# Mutating a nanobody against a hydrogenase maturation protease

The surface covered by this nanobody lay mostly along one helix of a hydrogenase maturation protease from Alphaproteobacteria. The helix displayed acidic side chains, a histidine and several hydrophobic residues, and a neighbouring strand added two phenylalanines.

Target sequence: MLLIGYGNSGRCDDGLGPAFAERIAAMRLPDIEIDIDYQLTVDHALAVADAERVVFADALMGSDAPFEFARIHPGAAGSLASHSLTPATVLELARTLYGKEPQAFVLGIAGAEFGEVKEGLSEDALHNLDLAEAFFLEWLAGRDKNAGRTGVASEPVF

Starting nanobody: EVQLVESGGGLVQPGGSLRLSCAASGFTFGSYIMSWVRQAPGKGLEWVADINRDGSRKYYVDSVKGRFTISRDNAKKSLYLQMNSLRAEDTAVYYCARVSVTGGGTVSYEHRGQGTLVTVSS

Modelled complex:
Amino acid sequence: MLLIGYGNSGRCDDGLGPAFAERIAAMRLPDIEIDIDYQLTVDHALAVADAERVVFADALMGSDAPFEFARIHPGAAGSLASHSLTPATVLELARTLYGKEPQAFVLGIAGAEFGEVKEGLSEDALHNLDLAEAFFLEWLAGRDKNAGRTGVASEPVF
Amino acid sequence: EVQLVESGGGLVQPGGSLRLSCAASGFTFGSYIMSWVRQAPGKGLEWVADINRDGSRKYYVDSVKGRFTISRDNAKKSLYLQMNSLRAEDTAVYYCARVSVTGGGTVSYEHRGQGTLVTVSS
């Protein structure tokens, strides 16, 4: 399985994708290949084409949930000259260039918005990161191997 | 079957302290984020604190920061909440909860005990 953590690890919550991937890498789990970059590029399409399963981890803006996890499919490509490829575009490139369509997911981890105290923003993002990590480890352990399920909450929380 | 049993609640004066305990059974305690949540009379549940699996990271609602400390002992399958400088607004039933997280990012506290009452009054 390939995990791609991407985003700007400069300040605050733009680094949530790389931070997630670094935590998983430090666990040294078997059968997980880790890739950490500041953005998605055409070169990721080759790595994706060689994988059976792919998870794209990134920061998620403007969400009330700690994270979102969803199955994704190859999408219509935008401008390939764009410097900010999406996961769906990378999957489309893997399909068109290499004839491969791995099972793929997006893990979007909620960051805090501008205008708050930096320390509170970092702490909220770290909390969301821990919750995303807990979900991901359960998902890897096979407690939810159904790749076709999309995020329908079973019950609202408080 | 998941079981969580809270204890240590009681009546205290403002400024006082209490330590809550929670005994867990029926699941691998060390594999889960654990939480304290509370319910004041006539109000909904309020999240108080989370602790990650090994206890290295702890998170608090702003109203209790610096006064409350969450901790865990995985060998004893126990969760704790040290509450200092208690205020009348801390009056609530306190629940020990196992955190469940879905793929949509929904956090659930459905696995919780019957609670322990903390009353802060003069």

All structures and binding changes described here were computed, not measured in the lab. Numbering runs sequentially along each chain rather than by an antibody scheme, and every mutation was in the binder.

At the start, the binder's CDR2 made mostly polar contacts: D50 with target H127, R53 with target E133, and R57 and Y59 with target D130. Framework W47 rested on target H127, and framework K65 paired with target E123. Binder I33, V101 and V107 covered hydrophobic residues, while the CDR3 backbone hydrogen-bonded to the target strand. Each round mutated the best design so far, called the incumbent.

## Round 1: D50->L, R57->H, Y59->S

In CDR2, D50 had hydrogen-bonded to target H127, R57 had formed a salt bridge with target D130, and Y59 had lain across target E123, L126, H127 and D130. In this variant, the predicted interaction was weakened.

The binder shifted and lost its salt bridge to target E123. H57 and S59 found hydrogen bonds to target D130 and H127, respectively, but L50 kept only packing. Serine probably could not replace the tyrosine's broad surface.

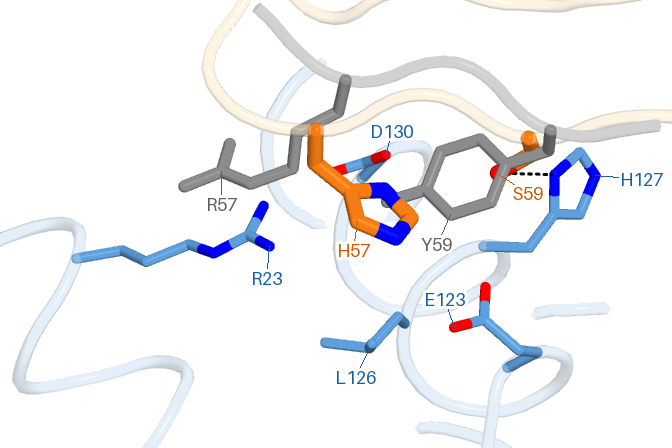
Y59->S and R57->H near target L126, H127 and D130, with old side chains gray, new ones orange and target residues blue. The close-ups each come from a single predicted structure, whose polar contacts are dashed; the description keeps to bonds found in a majority of the models.

## Round 2: T106->P, E110->D

Neither CDR3 residue had touched the target consistently. The variant was predicted to be a far worse binder than the incumbent.

The replacements made no lasting contact either, but the binder moved, trading a backbone hydrogen bond with target F69 for another with F67. Proline restricts the backbone and may have reshaped the loop.

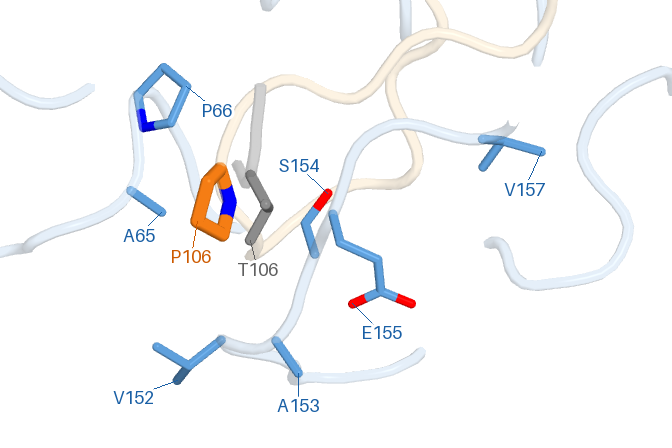
T106->P with target A65, P66 and S154.

## Round 3: Y32->F, Y59->L, Y109->Q

Y32 in CDR1 had grazed target E138, Y59 had hydrogen-bonded to target D130 and the L126 backbone, and Y109 in CDR3 had lacked a regular partner. This binder was expected to bind far less avidly than the incumbent.

It could not be placed reliably on the target. Losing the ring and hydroxyl of Y59 was a plausible cause, though the other mutations may have contributed.

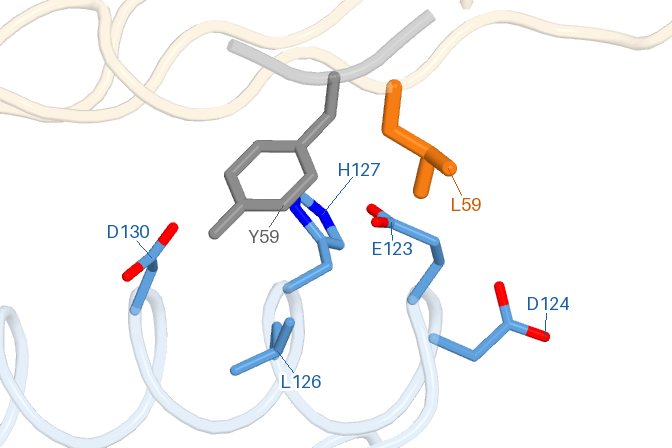
Y59->L with target E123, L126, H127 and D130.

## Round 4: G105->V, E110->A

In CDR3, G105 had shared a backbone hydrogen bond with target F67, while E110 had made no stable contact. After these mutations, the binder showed a large computed loss in affinity.

No dependable binding arrangement emerged. Glycine permits tight turns and close approaches that branched valine may have prevented.

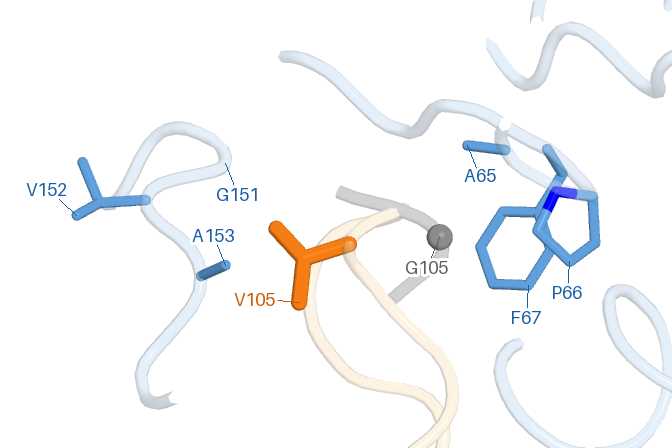
G105->V overlaid on the earlier pose, beside target A65, P66 and F67.

## Round 5: I33->L, G103->E

I33 in CDR1 had packed against target L131 and A134, and G103 in CDR3 had bonded backbone to backbone with target F69. My read on the prediction: probably a gain in affinity. This variant became the incumbent.

L33 now rested against target D130, and E103 against target F69 and F135. Glutamate's methylene groups can cover aromatic surface that glycine leaves bare, which may have helped, although neither mutation was tested alone.

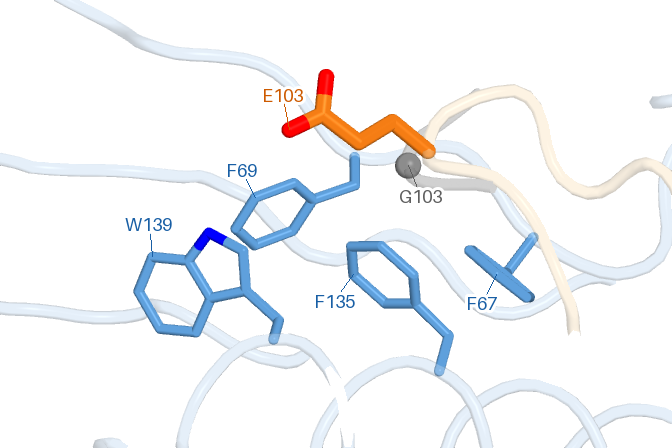
G103->E with target F67, F69, F135 and W139.

## Round 6: G30->S, S100->D

G30 in CDR1 had lacked a steady partner, and S100 in CDR3 had hydrogen-bonded to target E138. Predicted binding afterwards was unchanged, tentatively, and the incumbent stayed.

The binder shifted, and neither new residue held a contact, suggesting that the serine's hydrogen bond was dispensable.

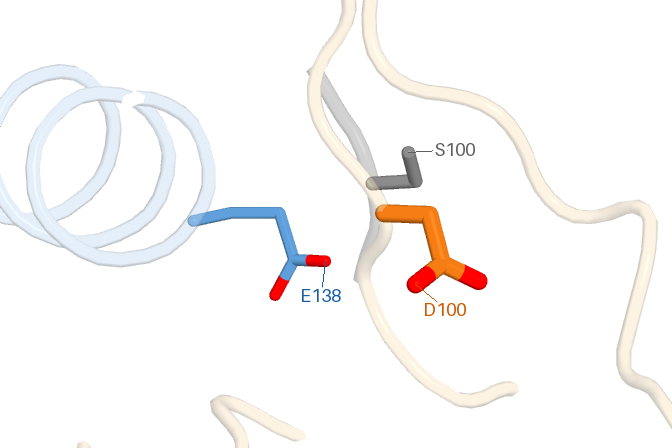
S100->D with target E138.

## Round 7: R53->M, R57->D

R53 had paired with target E133 and touched F158. R57 had paired with target D130, despite lying near the target's positive R23. In this variant, the modelled interaction was greatly weakened.

M53 packed against target A134 and L137. D57 gained a salt bridge to target R23 but brought negative charge beside D130. One new ion pair apparently could not offset that repulsion and the loss of both original bridges.

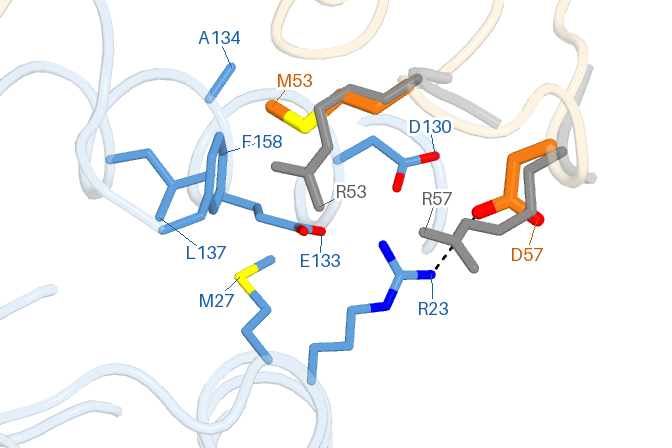
R57->D and R53->M with target R23, D130, E133 and L137.

## Round 8: D50->E, Y59->F

D50 had hydrogen-bonded to target H127, and Y59 to target L126 and D130. The variant was a worse predicted binder than the incumbent.

E50 preserved the histidine bond. F59 retained much of the ring packing but lost both hydrogen bonds, making the missing hydroxyl the likelier cause.

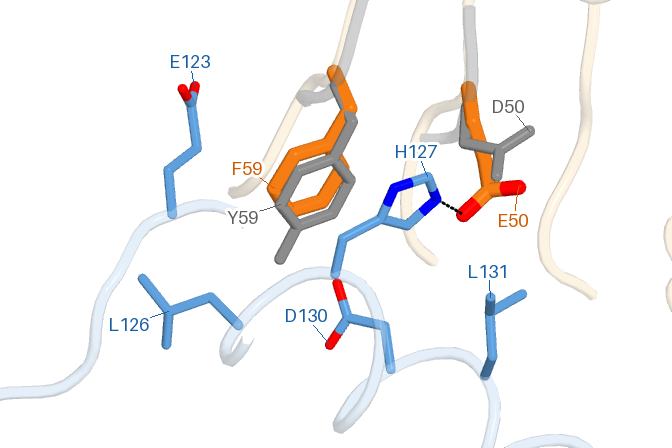
Y59->F and D50->E with target L126, H127 and D130.

## Round 9: F27->Y, T28->D

In CDR1, F27 had brushed target E155, and T28 had hydrogen-bonded to it. This binder was expected to bind about as avidly as the incumbent, which was retained.

Both contacts disappeared, so this attachment near the target's C-terminus probably contributed little.

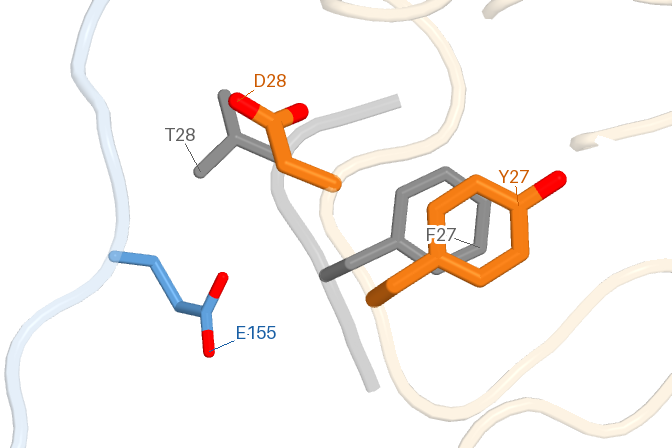
T28->D and F27->Y with target E155.

## Round 10: S31->Q, Y32->F, R53->Y

S31 and Y32 in CDR1 had leaned on target F158 and E155, respectively, and R53 had bridged to target E133. The mutations brought a predicted loss in affinity.

Q31 and F32 held no contacts, and Y53 only skimmed target E133, A134 and L137. Extra packing by binder L33 seemingly did not make up for the lost charge pair.

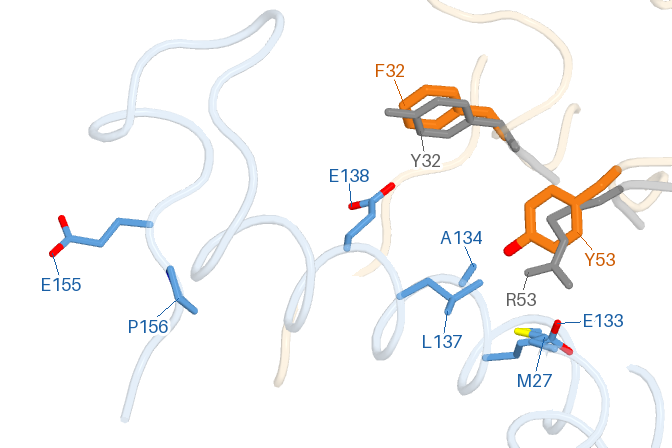
R53->Y and Y32->F with target E133, A134, L137 and E155.

## Round 11: R53->Q, Y59->F, V101->G

R53 and Y59 had made polar bonds to the target helix, while V101 in CDR3 had nestled among target F67, L131 and F135. I read the prediction as a probable large loss in affinity.

The binder's position became uncertain. Removing a charge, a hydroxyl and a hydrophobic side chain together likely undermined both the polar and nonpolar parts of the interface.

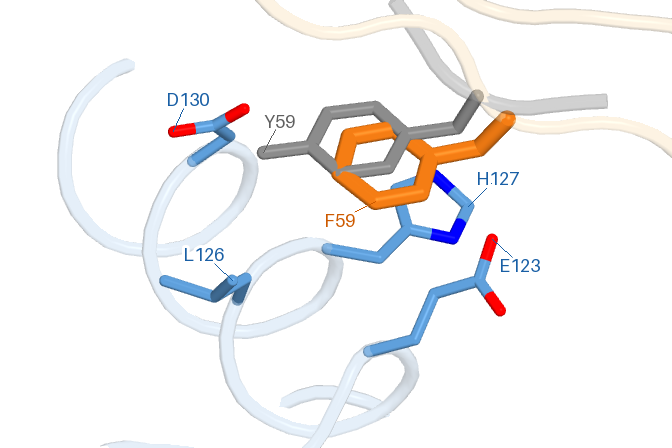
Y59->F with target E123, L126, H127 and D130.

## Round 12: G26->S, V101->P, G104->Q

G26 in CDR1 had made no lasting contact. In CDR3, V101 had covered target F67, L131 and F135, and G104 had grazed target A65 and F67. Computed binding improved, tentatively, and all three mutations entered the incumbent.

P101 packed against target F67, A134 and F135, while S26 and Q104 added no contacts. Proline may have fitted this hydrophobic patch while stiffening the loop, but its contribution was not isolated.

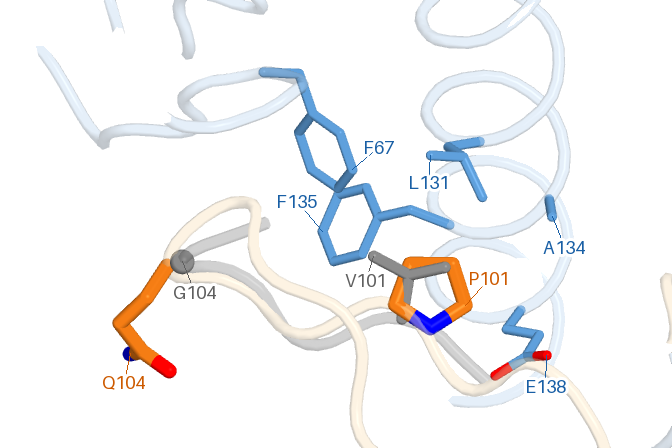
V101->P and G104->Q with target F67, L131, A134 and F135.

## Round 13: Y32->R, R57->Q

Y32 had lightly touched target E138, and R57 had bridged to target D130. In this variant, the predicted interaction was weakened.

R32 gained salt bridges to target E138 and E155, and binder E103 gained a backbone bond to target F69. Q57, however, scarcely reached target L126 and D130. The bridge to D130 seemed to matter more than the additions.

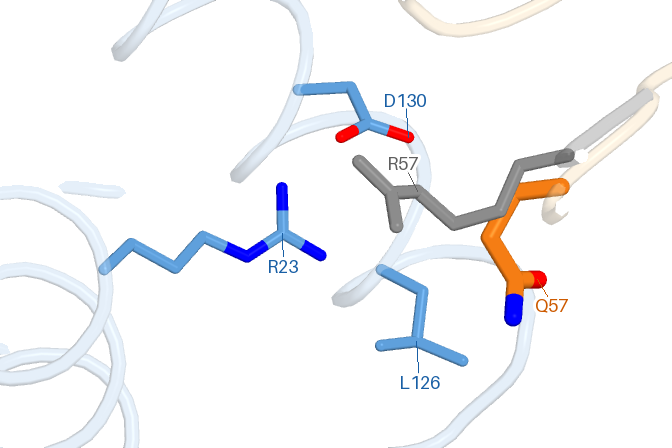
R57->Q with target R23, L126 and D130.

## Round 14: T28->V, D50->F, N52->L

T28 had no regular partner in this incumbent. In CDR2, D50 had hydrogen-bonded to target H127, and N52 had brushed target D130. The variant was modelled as a far worse binder.

No trustworthy complex resulted. Bulky, nonpolar side chains were probably ill suited to this polar stretch of the helix.

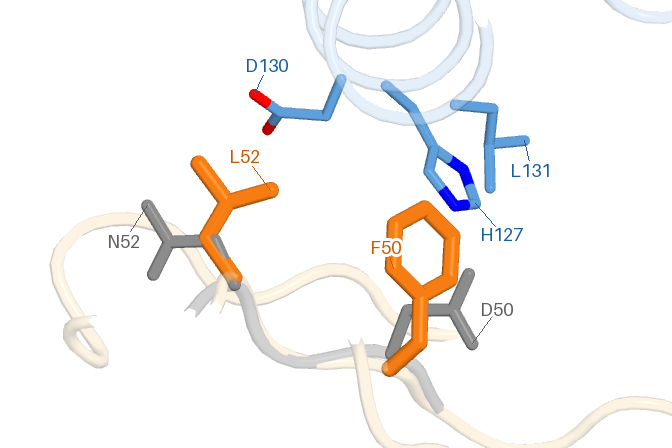
D50->F and N52->L overlaid on the earlier pose, with target H127, D130 and L131.

## Round 15: Y32->L, R57->K, V107->W

Y32 had skimmed target E138, R57 had paired with target D130, and V107 in CDR3 had rested on target L131. This binder was expected to bind far less avidly than the incumbent.

Its placement was too uncertain to assign contacts. Tryptophan may have crowded the valine's site, and lysine, though still positive, lacks arginine's forked hydrogen-bonding tip.

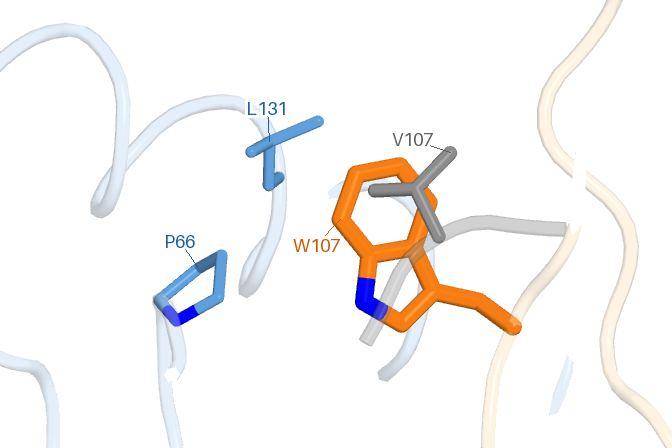
V107->W overlaid on the earlier pose, with target P66 and L131.

## Round 16: R53->T, P101->W

R53 had paired with target E133, and P101 had sat against target F67, A134 and F135. After these mutations, predicted affinity fell sharply.

T53 lost contact. W101 kept the proline's partners and reached target L131, but the binder shifted, costing Y59 a hydrogen bond and removing packing by binder E103 and V107. The large ring may have made room for itself at their expense.

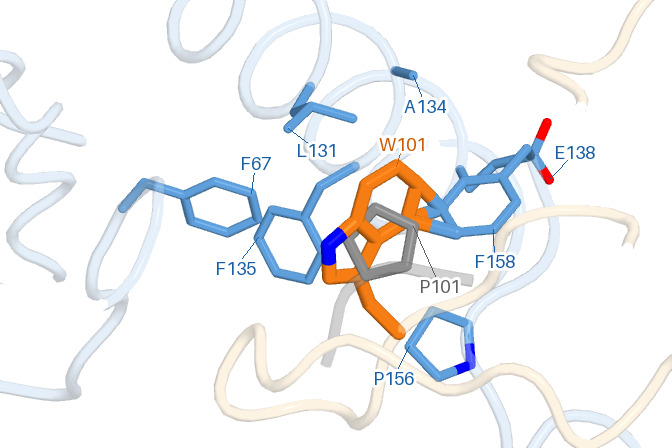
P101->W with target F67, L131, A134 and F135.

## Round 17: S31->T, Y32->R, R53->K

S31 had lacked a stable contact, Y32 had grazed target E138, and R53 had bridged to target E133. My read on the computed result: probably a loss in affinity.

T31 stayed unengaged and R32 paired with target E138, but K53 only brushed target M27 and E133. Positive charge alone apparently did not substitute for arginine's reach and shape.

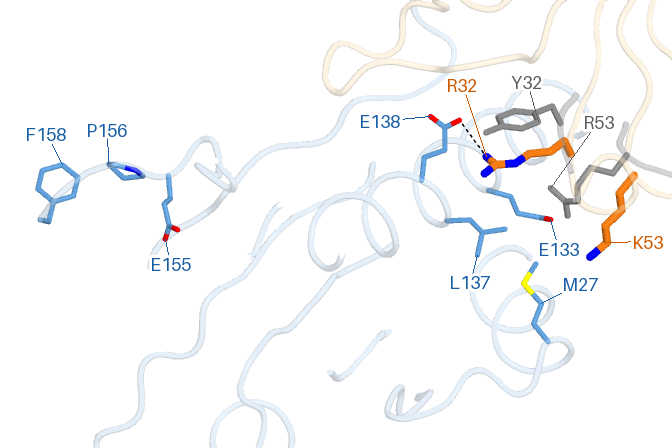
R53->K and Y32->R with target M27, E133 and E138.

## Round 18: G105->I, V107->W

G105 had lain lightly against target A65, P66 and F67, and V107 against target L131. Predicted binding afterwards was greatly reduced.

The binder had no reliable position, leaving no contacts to interpret. Added bulk may have kept CDR3 from approaching the target, consistent with rounds 4 and 15.

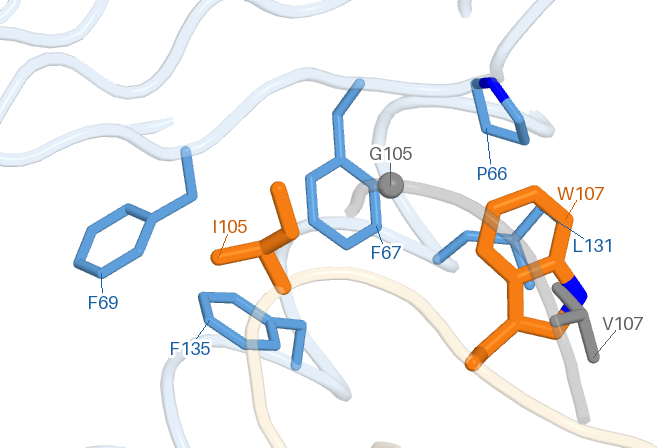
G105->I and V107->W overlaid on the earlier pose, with target P66, F67 and L131.

## The resulting design

The best design came from round 12 and carried G26->S, I33->L, V101->P, G103->E and G104->Q. It was predicted to bind better than the start, with moderate confidence in its interface.

Final nanobody: EVQLVESGGGLVQPGGSLRLSCAASSFTFGSYLMSWVRQAPGKGLEWVADINRDGSRKYYVDSVKGRFTISRDNAKKSLYLQMNSLRAEDTAVYYCARVSPTEQGTVSYEHRGQGTLVTVSS

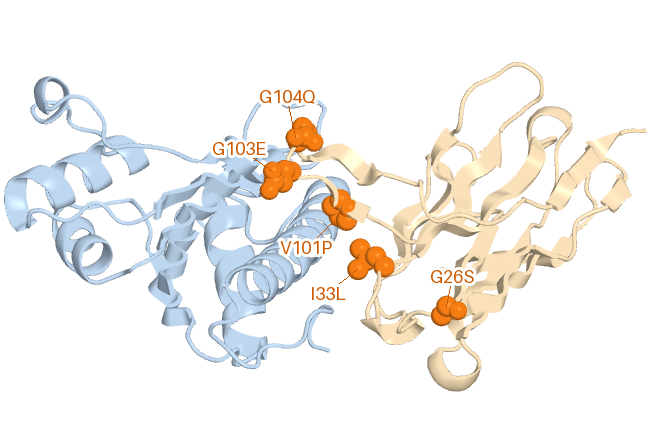
The whole final complex, with the target pale blue, the binder pale orange and side chains that differ from the start as orange spheres.

## What this target wants from a binder

Along the helix, the predictions favored specific polar partners: binder D50 beside W47 for target H127, arginines at 53 and 57 for target E133 and D130, and tyrosine at 59 for both packing and hydrogen bonds. Binder K65 paired with target E123 but, like W47, was never varied.

Over target F67, L131, A134 and F135, they favored compact packing from binder P101 and V107, accompanied by L33 and E103, with glycine retained at 105. Binder positions 27, 28, 30 and 100 tolerated the changes tried.

The predictions argued against replacing the CDR2 arginines, removing the hydroxyl at 59, placing nonpolar residues at 50, or adding bulk at 101, 105 and 107. Proline at 106 and changes at 110 also warrant caution. Because mutations always came in groups, each of these preferences remains an inference.